# Reshaping a nanobody against a bacterial anti-sigma factor antagonist

The starting design is a nanobody that sits on a largely helical face of its target, a bacterial anti-sigma factor antagonist. All structures and effects on binding here come from predicted complexes and computed assessments of their interfaces, not from measurement.

Target sequence: MNVQERTYDDIVLIKLDIDRATIKDAEQLKKIFYAKIEQGFKKVIIDLSKVDFIDSTFLGVLVSALKRTINQGGDLKLVGLRQNVRAMFELTRLHRVFEVYTDNNSAINSFK

Starting nanobody: ELQLVESGGGLVQAGGSLTVSCAASGRLSDYYTLAWSRQAPGKERELVAGISDDGSTSYADTVKGRFTISRDNAKNTLYLQMNSLKPEDTAMYYCAAVDQRNIFLGKIDIYWGQGTQVTVSG

Predicted complex (target, then binder):
């Protein structure tokens, strides 16, 4: 799974450079995310702007990651839901649970 | 494991009406969000209509006022009544059920049907 990581002060941005996010990618994202939590990050952005498809396993990892960050007094925010991915969030009603932004700068600024 | 089978698709003239059905292999419990999605050739899949686990309905702007989603719990069946059909409604129509009980535990159970083709001519 191709992933780009960037740090903006105490914010970590994890960009998924993949077209389809499935069970293999879900396991890798989980590993990356928990490593960032152990490093002390509480403000997480997941950039899905390149992703055209997610399955329910990957979506479940995003929910678990959100819950973990909130339990630690932080938050997890999403960037760039393409139409197919947005449809999955709407179907599961998770569009009401996650804060979603159209671009990285908006998501970064929302933590201020 | 819930299995969903769509039926009732076909060819219809523009301005006409059609009902598509989705039969479930088990009980359509109130903790499911039920939905219809569609995919036209060369386009991304679009959520068309839903019944949330709290019973509220929702519709895409492109179908609002023309389509009606409903359920019959005695028959374990979800329906989509489509009126005033347009050629733009031509698509494969898929039903879905989402188990809402464990979403916040990160267990996302989504069941999809195989689809039924609706073709609107004229």
């Amino acid at each position: 799974m191709n992933v780009q990581e960037r740090t903006y002060d105490d914010i970590v941005l994890i960009k998924l450079d993949i077209d389809r996010a499935t069970i293999k990618d879900a396991e890798q994202l989980k590993k990356i995310f928990y490593a960032k939590i152990e490093q002390g990050f509480k403000k997480v952005i997941i950039d899905l702007s390149k992703v055209d498809f997610i399955d329910s396993t990957f979506l479940g990892v995003l929910v678990s990651a959100l819950k973990r960050t909130i339990n630690q007094g932080g938050d997890l925010k999403l960037v760039g839901l393409r139409q197919n991915v947005r449809a999955m969030f709407e179907l599961t009603r998770l569009h009401r649970v996650f804060e979603v932004y159209t671009d990285n700068n908006s998501a970064i600024n929302s933590f201020k | 494991e819930l299995q969903l089978v769509e039926s009732g698709g076909g060819l219809v003239q523009a301005g006409g009406s059609l009902t598509v059905s989705c039969a479930a292999s088990g009980r359509l419990s109130d903790y499911y969000t039920l939905a219809w999605s569609r995919q036209a050739p060369g386009k991304e899949r679009e959520l068309v209509a839903g019944i949330s686990d709290d019973g509220s309905t929702s519709y895409a702007d492109t179908v609002k006022g023309r389509f009606t989603i409903s359920r019959d719990n005695a028959k374990n069946t979800l329906y989509l009544q489509m009126n005033s059909l347009k050629p733009e409604d031509t698509a494969m129509y898929y039903c879905a059920a989402v188990d809402q009980r464990n979403i916040f535990l990160g267990k996302i159970d989504i069941y999809w049907g195989q689809g039924t083709q609706v073709t609107v001519s004229g």

Numbering runs sequentially along each chain, not by an antibody scheme. The binder's CDR3 lays V98, I103, F104, I108 and I110 across a mostly hydrophobic patch that includes target L59, M88, L91, T92, L94 and V97. In CDR2, D53 and D54 form salt bridges with target R93, while framework E44 and R45 meet target N84. Each design is built on the baseline, the best design so far, and compared with it.

## I110P

Binder I110 rests against target S56, M88, L91 and T92. What does proline do here?

The change is computed to be unfavorable, and no reliable pose emerges. Proline probably covers less of the patch and constrains the backbone.

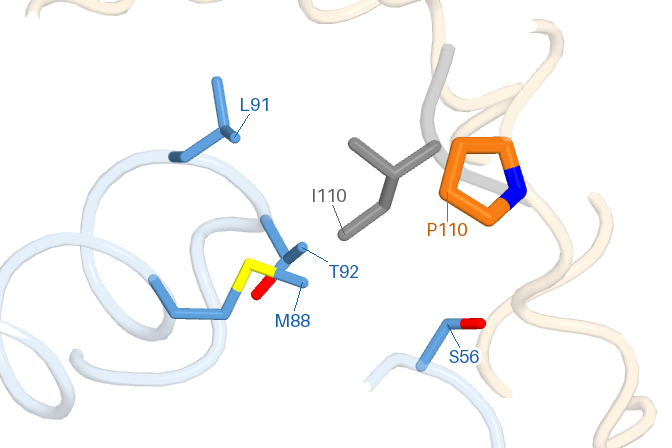
I110P beside target S56, M88, L91 and T92, with the old side chain gray, the new one orange and target residues blue. Throughout, dashed lines are the polar contacts of just the one model drawn; the discussion ignores those that don't recur across predictions.

## S52D/I108D

Binder S52 contacts target R93, and I108 lies against target S56, L59 and G60. How do two aspartates fare?

They score below the baseline, with no convincing pose. Burying a charge near target L59 may be costly, though neither change is tested alone.

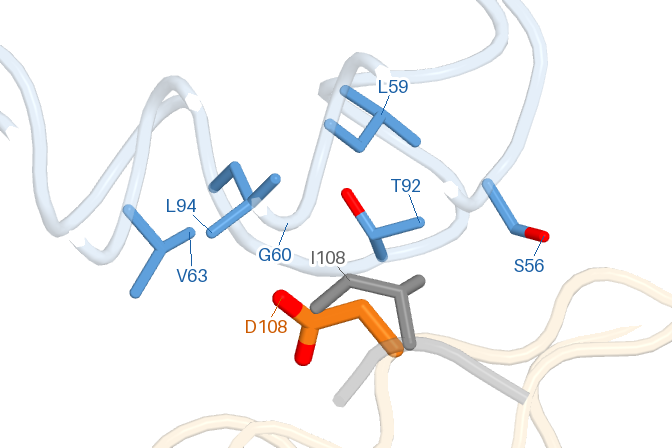
I108D with target S56, L59, G60, V63, T92 and L94.

## S52E/V98E

What if glutamate replaces both binder S52, beside target R93, and V98, which covers target L91 and T92?

The pair is predicted to be damaging, and the pose is uncertain. A carboxylate at 98 plausibly sheds water without finding a compensating partner.

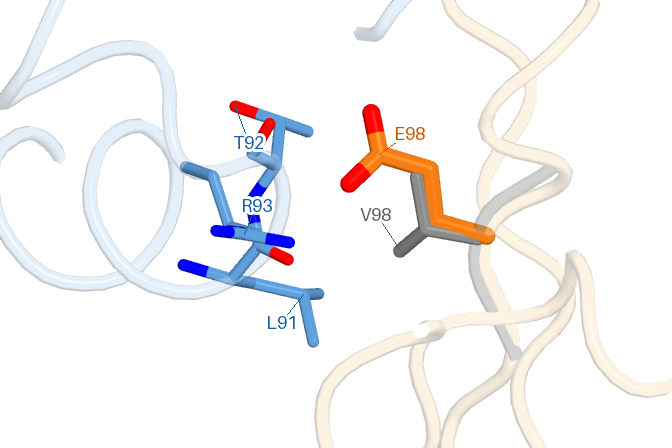
V98E laid onto the earlier pose, near target L91, T92 and R93.

## I103V

Binder I103 touches target T92 and L94. Does trimming it by one carbon matter?

It brings a predicted gain, and I103V enters the baseline. Valine keeps only the target L94 contact, and binder S52 stops packing against target R93. These contacts do not explain the gain.

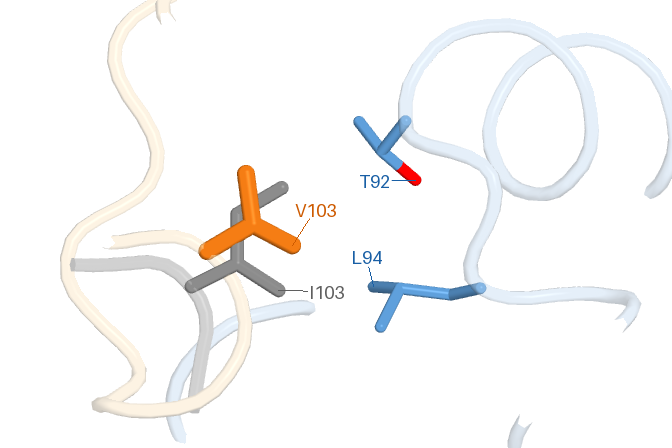
I103V beside target T92 and L94.

## T33L/G106K

Binder T33 grazes target L91 and R93, as G106 does target G60, V63 and S64. What follows from enlarging both?

The result is a large predicted loss, without a dependable pose. Either site may lack room for its new side chain.

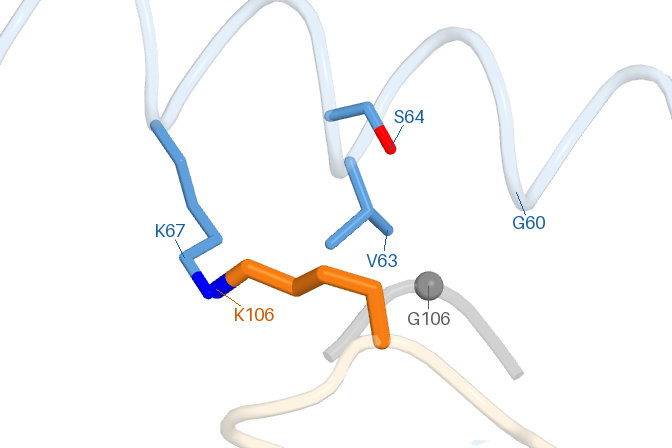
G106K laid onto the earlier pose, near target G60, V63, S64 and K67.

## I110L

Binder I110 now contacts target M88, L91 and T92. How does its isomer compare?

Leucine is predicted to be tolerated, but with no advantage it is not kept. It still covers target M88 and L91, suggesting that hydrophobic bulk matters more than exact branching.

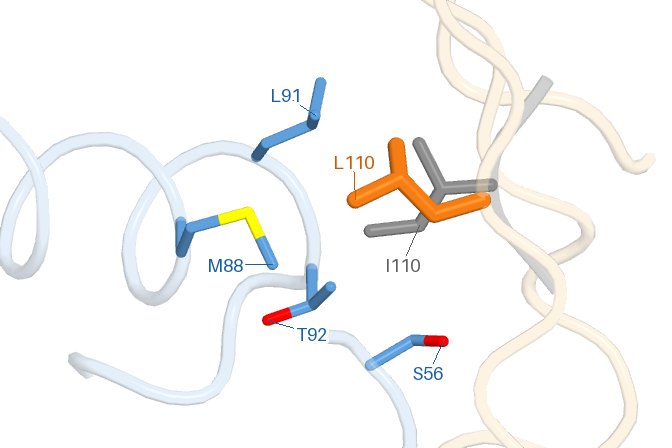
I110L with target S56, M88, L91 and T92.

## F104L/L105D

Binder F104 leans on target V97, and L105 brushes target K67. What happens with leucine and aspartate in their places?

The design scores above the baseline and replaces it. Binder L104 retains target V97 and makes a backbone hydrogen bond to target K67, which also forms a salt bridge with binder D105. Engaging this lysine may help, but the two changes share the credit.

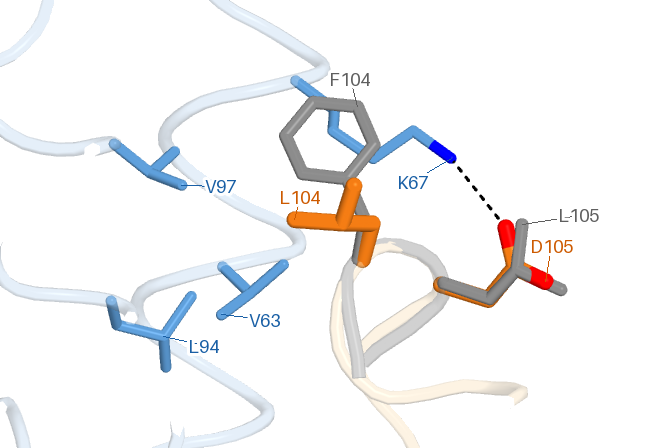
F104L/L105D among target V63, K67, L94 and V97.

## D53N

Binder D53 forms a salt bridge with target R93. What does removing its charge do?

The design scores level with the baseline, which stays. Asparagine hydrogen-bonds to target R93 while binder D54 picks up a salt bridge to it, so the charge at 53 seems dispensable.

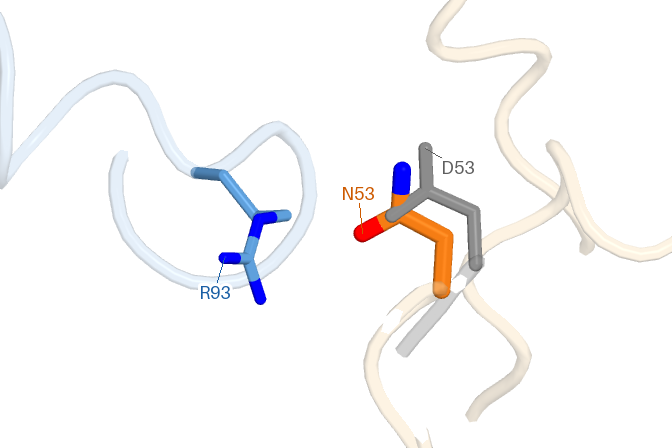
D53N beside target R93.

## T33N/D53N/D54E/Q100L

Binder T33 skims target L91 and R93, D53 pairs with that arginine, and D54 only just reaches it. Binder Q100 hydrogen-bonds to the target L91 backbone. How does changing all four turn out?

The combination is predicted to be advantageous and becomes the baseline. Binder N33 now bonds to the target L91 backbone and packs against that residue. Target R93 has a hydrogen bond with binder N53 and contact with L100, while binder E54 forms a salt bridge with target R96.

Elsewhere, binder A35 meets target L91, and E44 leaves the like-charged target D52 to pair with target R20. The gain may reflect this whole rearrangement.

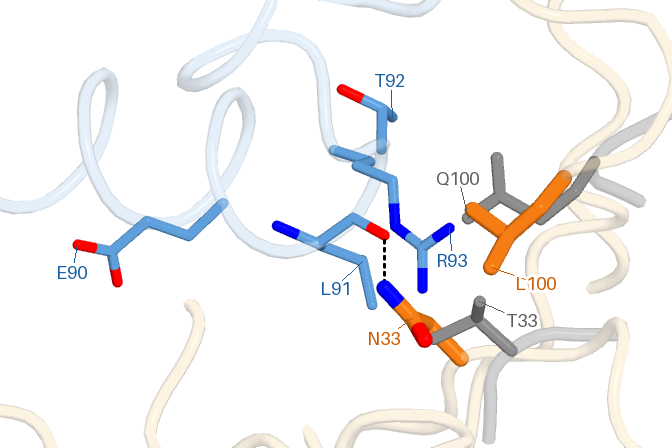
Q100L and T33N with target E90, L91, T92 and R93.

## N53D/L100S/V103Q/G106L

Binder N53 and L100 engage target R93, V103 contacts target L94, and G106 grazes target G60 and V63. What comes of replacing them together?

The design scores far below the baseline. Binder D53 regains its salt bridge, S100 and Q103 touch target R93, and L106 meets target K67. Losing hydrophobic side chains at 100 and 103, or crowding 106, may outweigh these contacts.

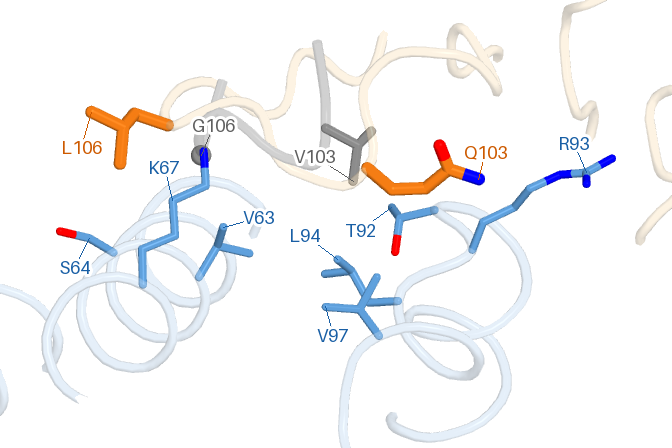
V103Q and G106L among target V63, S64, K67, T92, R93, L94 and V97.

## K107N

Binder K107 has no consistent target contact. Does asparagine make a difference?

The change is computed to be neutral and is not kept. Asparagine also finds no steady partner, the likely reason.

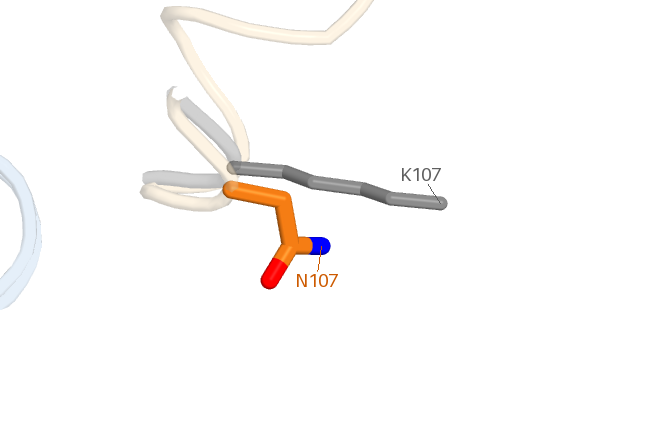
K107N, with no target residue close enough to draw.

## L100Q

Binder L100 lies along target R93. What if the original glutamine returns?

The reversal is computed to be unfavorable. Glutamine only brushes target L91, T92 and R93, and binder N33 and A35 lose their packing against target L91. This isolates a contribution from leucine in this setting, perhaps through covering the arginine's nonpolar stem.

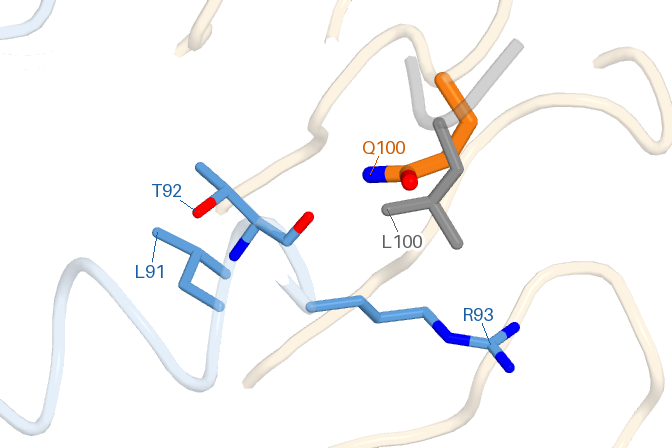
L100Q beside target L91, T92 and R93.

## L34A/L100Y/G106A/I110N

Binder L34 skims target L91, and G106 skims target G60 and V63. Binder L100 contacts target R93, and I110 contacts target S56 and M88. How do these four changes fare?

They are predicted to be severely damaging, leaving no trustworthy pose. A polar residue at 110 is one suspect, but the causes cannot be separated.

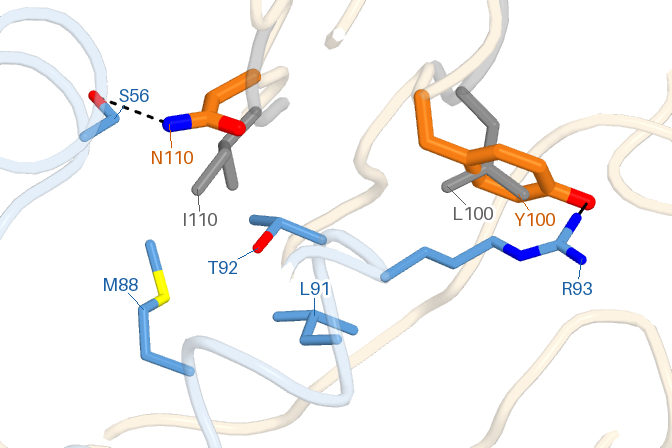
L100Y and I110N with target S56, M88, L91, T92 and R93.

## D105S

In this baseline, binder D105 has only marginal contact with target K67. What does serine do?

It scores about the same, and aspartate stays. Serine's contact is similarly faint, suggesting that the earlier salt bridge is not essential here.

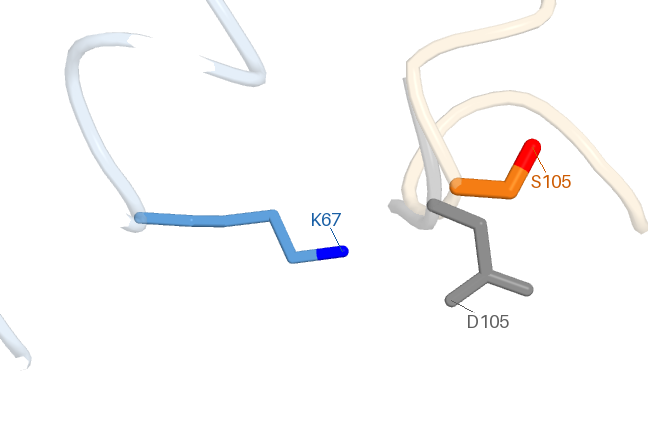
D105S beside target K67.

## V98P/L100K

Binder V98 covers target L91 and T92, and L100 adjoins target R93. What is the effect of proline and lysine?

A large predicted loss follows, with no reliable placement. Proline may distort CDR3, and lysine may repel the arginine.

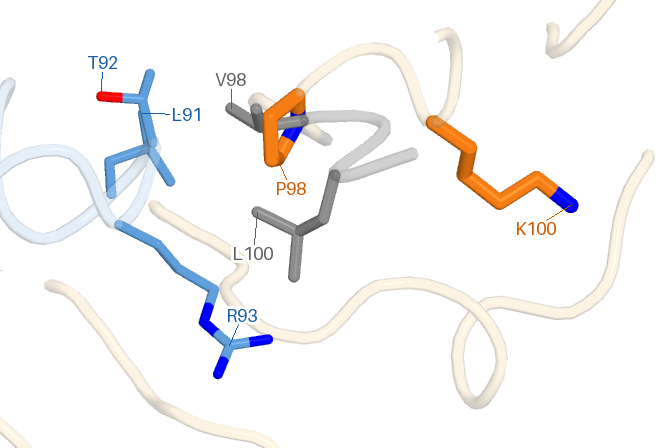
V98P/L100K near target L91, T92 and R93.

## N33L

Binder N33 packs against target L91 and bonds to its backbone. How does similarly sized leucine compare?

It is computed to be strongly unfavorable. Leucine contacts target T92 and R93 instead, and binder E44 loses target R20. Its side chain cannot hydrogen-bond, which probably matters, and a poor fit could also underlie the T33L/G106K result.

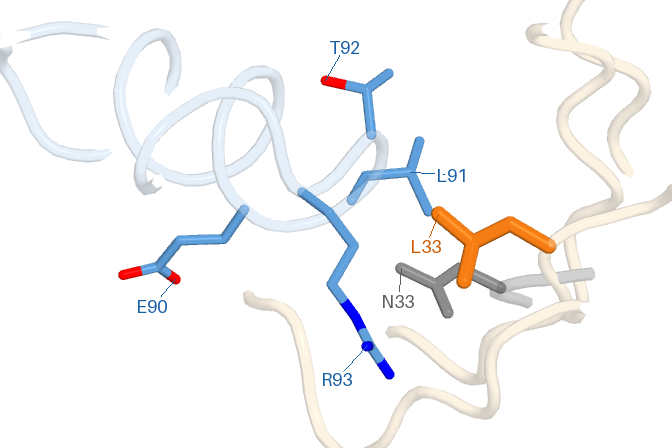
N33L with target E90, L91, T92 and R93.

## S58N/D105E

Binder S58 and D105 lightly touch target E90 and K67, respectively. What do longer side chains bring?

The pair is predicted to be tolerated without gain, so the baseline stands. Binder N58 settles against target E90, while E105 still only grazes the lysine. Both positions appear peripheral.

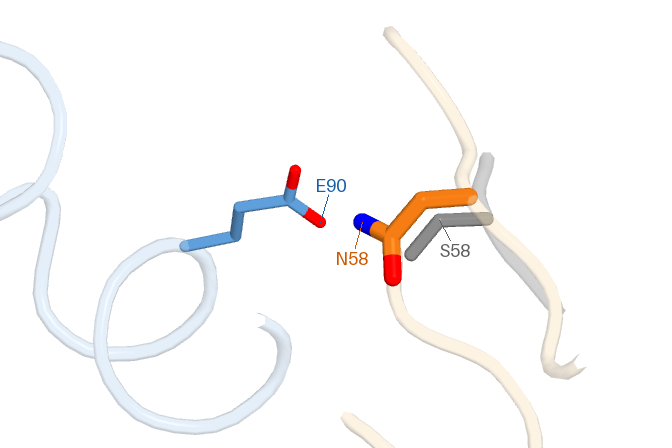
S58N beside target E90.

## E54R/S58G/L100D/L104I

Binder E54 pairs with target R96, S58 brushes target E90, L100 contacts target R93, and L104 contacts target V97. Where does changing all four lead?

The design scores far below the baseline, and its pose is unresolved. Arginine facing target R96 and the loss of leucine at 100 are plausible contributors.

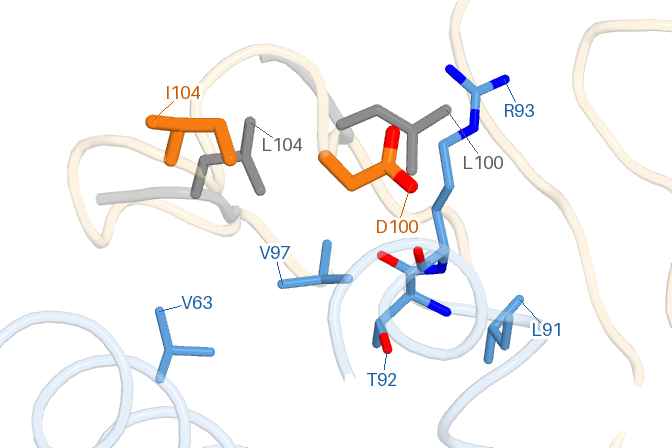
L100D and L104I laid onto the earlier pose, near target V63, L91, T92, R93 and V97.

## The final design and what the target asks for

The best design carries T33N/D53N/D54E/Q100L/I103V/F104L/L105D. It scores far above the start, and its predicted interface is moderately confident.

Final nanobody: ELQLVESGGGLVQAGGSLTVSCAASGRLSDYYNLAWSRQAPGKERELVAGISNEGSTSYADTVKGRFTISRDNAKNTLYLQMNSLKPEDTAMYYCAAVDLRNVLDGKIDIYWGQGTQVTVSG

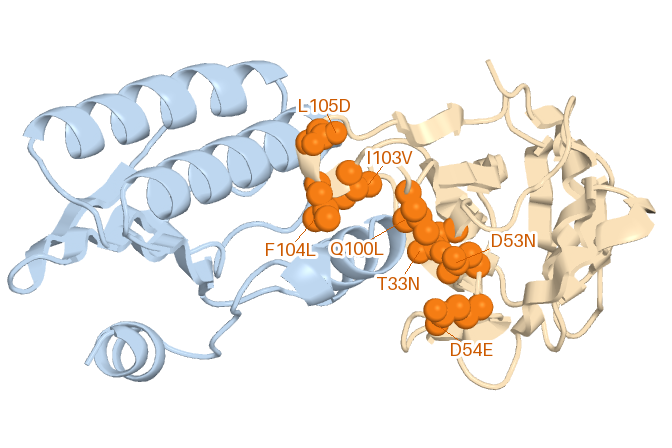
The final complex, with the target pale blue, the binder pale orange and side chains that differ from the start as orange spheres.

The predictions favor aliphatic side chains across the target's helical patch: binder V98 on target L91 and T92, V103 on target L94, L104 on target V97, I108 on target L59, and isoleucine or leucine at 110 on target M88. Binder A35 and L47 add cover around target L91.

Around this core, they favor asparagine at binder 33 for the target L91 backbone, leucine at 100 and a hydrogen-bonding residue at 53 for target R93, and probably an acid at 54 for target R96. In the framework, E44 pairs with target R20, and R45 and L47 make backbone hydrogen bonds to target N84. Binder positions 58, 105 and 107 accept the polar alternatives tried.

The predictions disfavor leucine at binder 33 and proline at 110. Combined changes also suggest avoiding acids or proline in the hydrophobic core, anything larger than glycine at 106, and positive charges facing the target's arginines.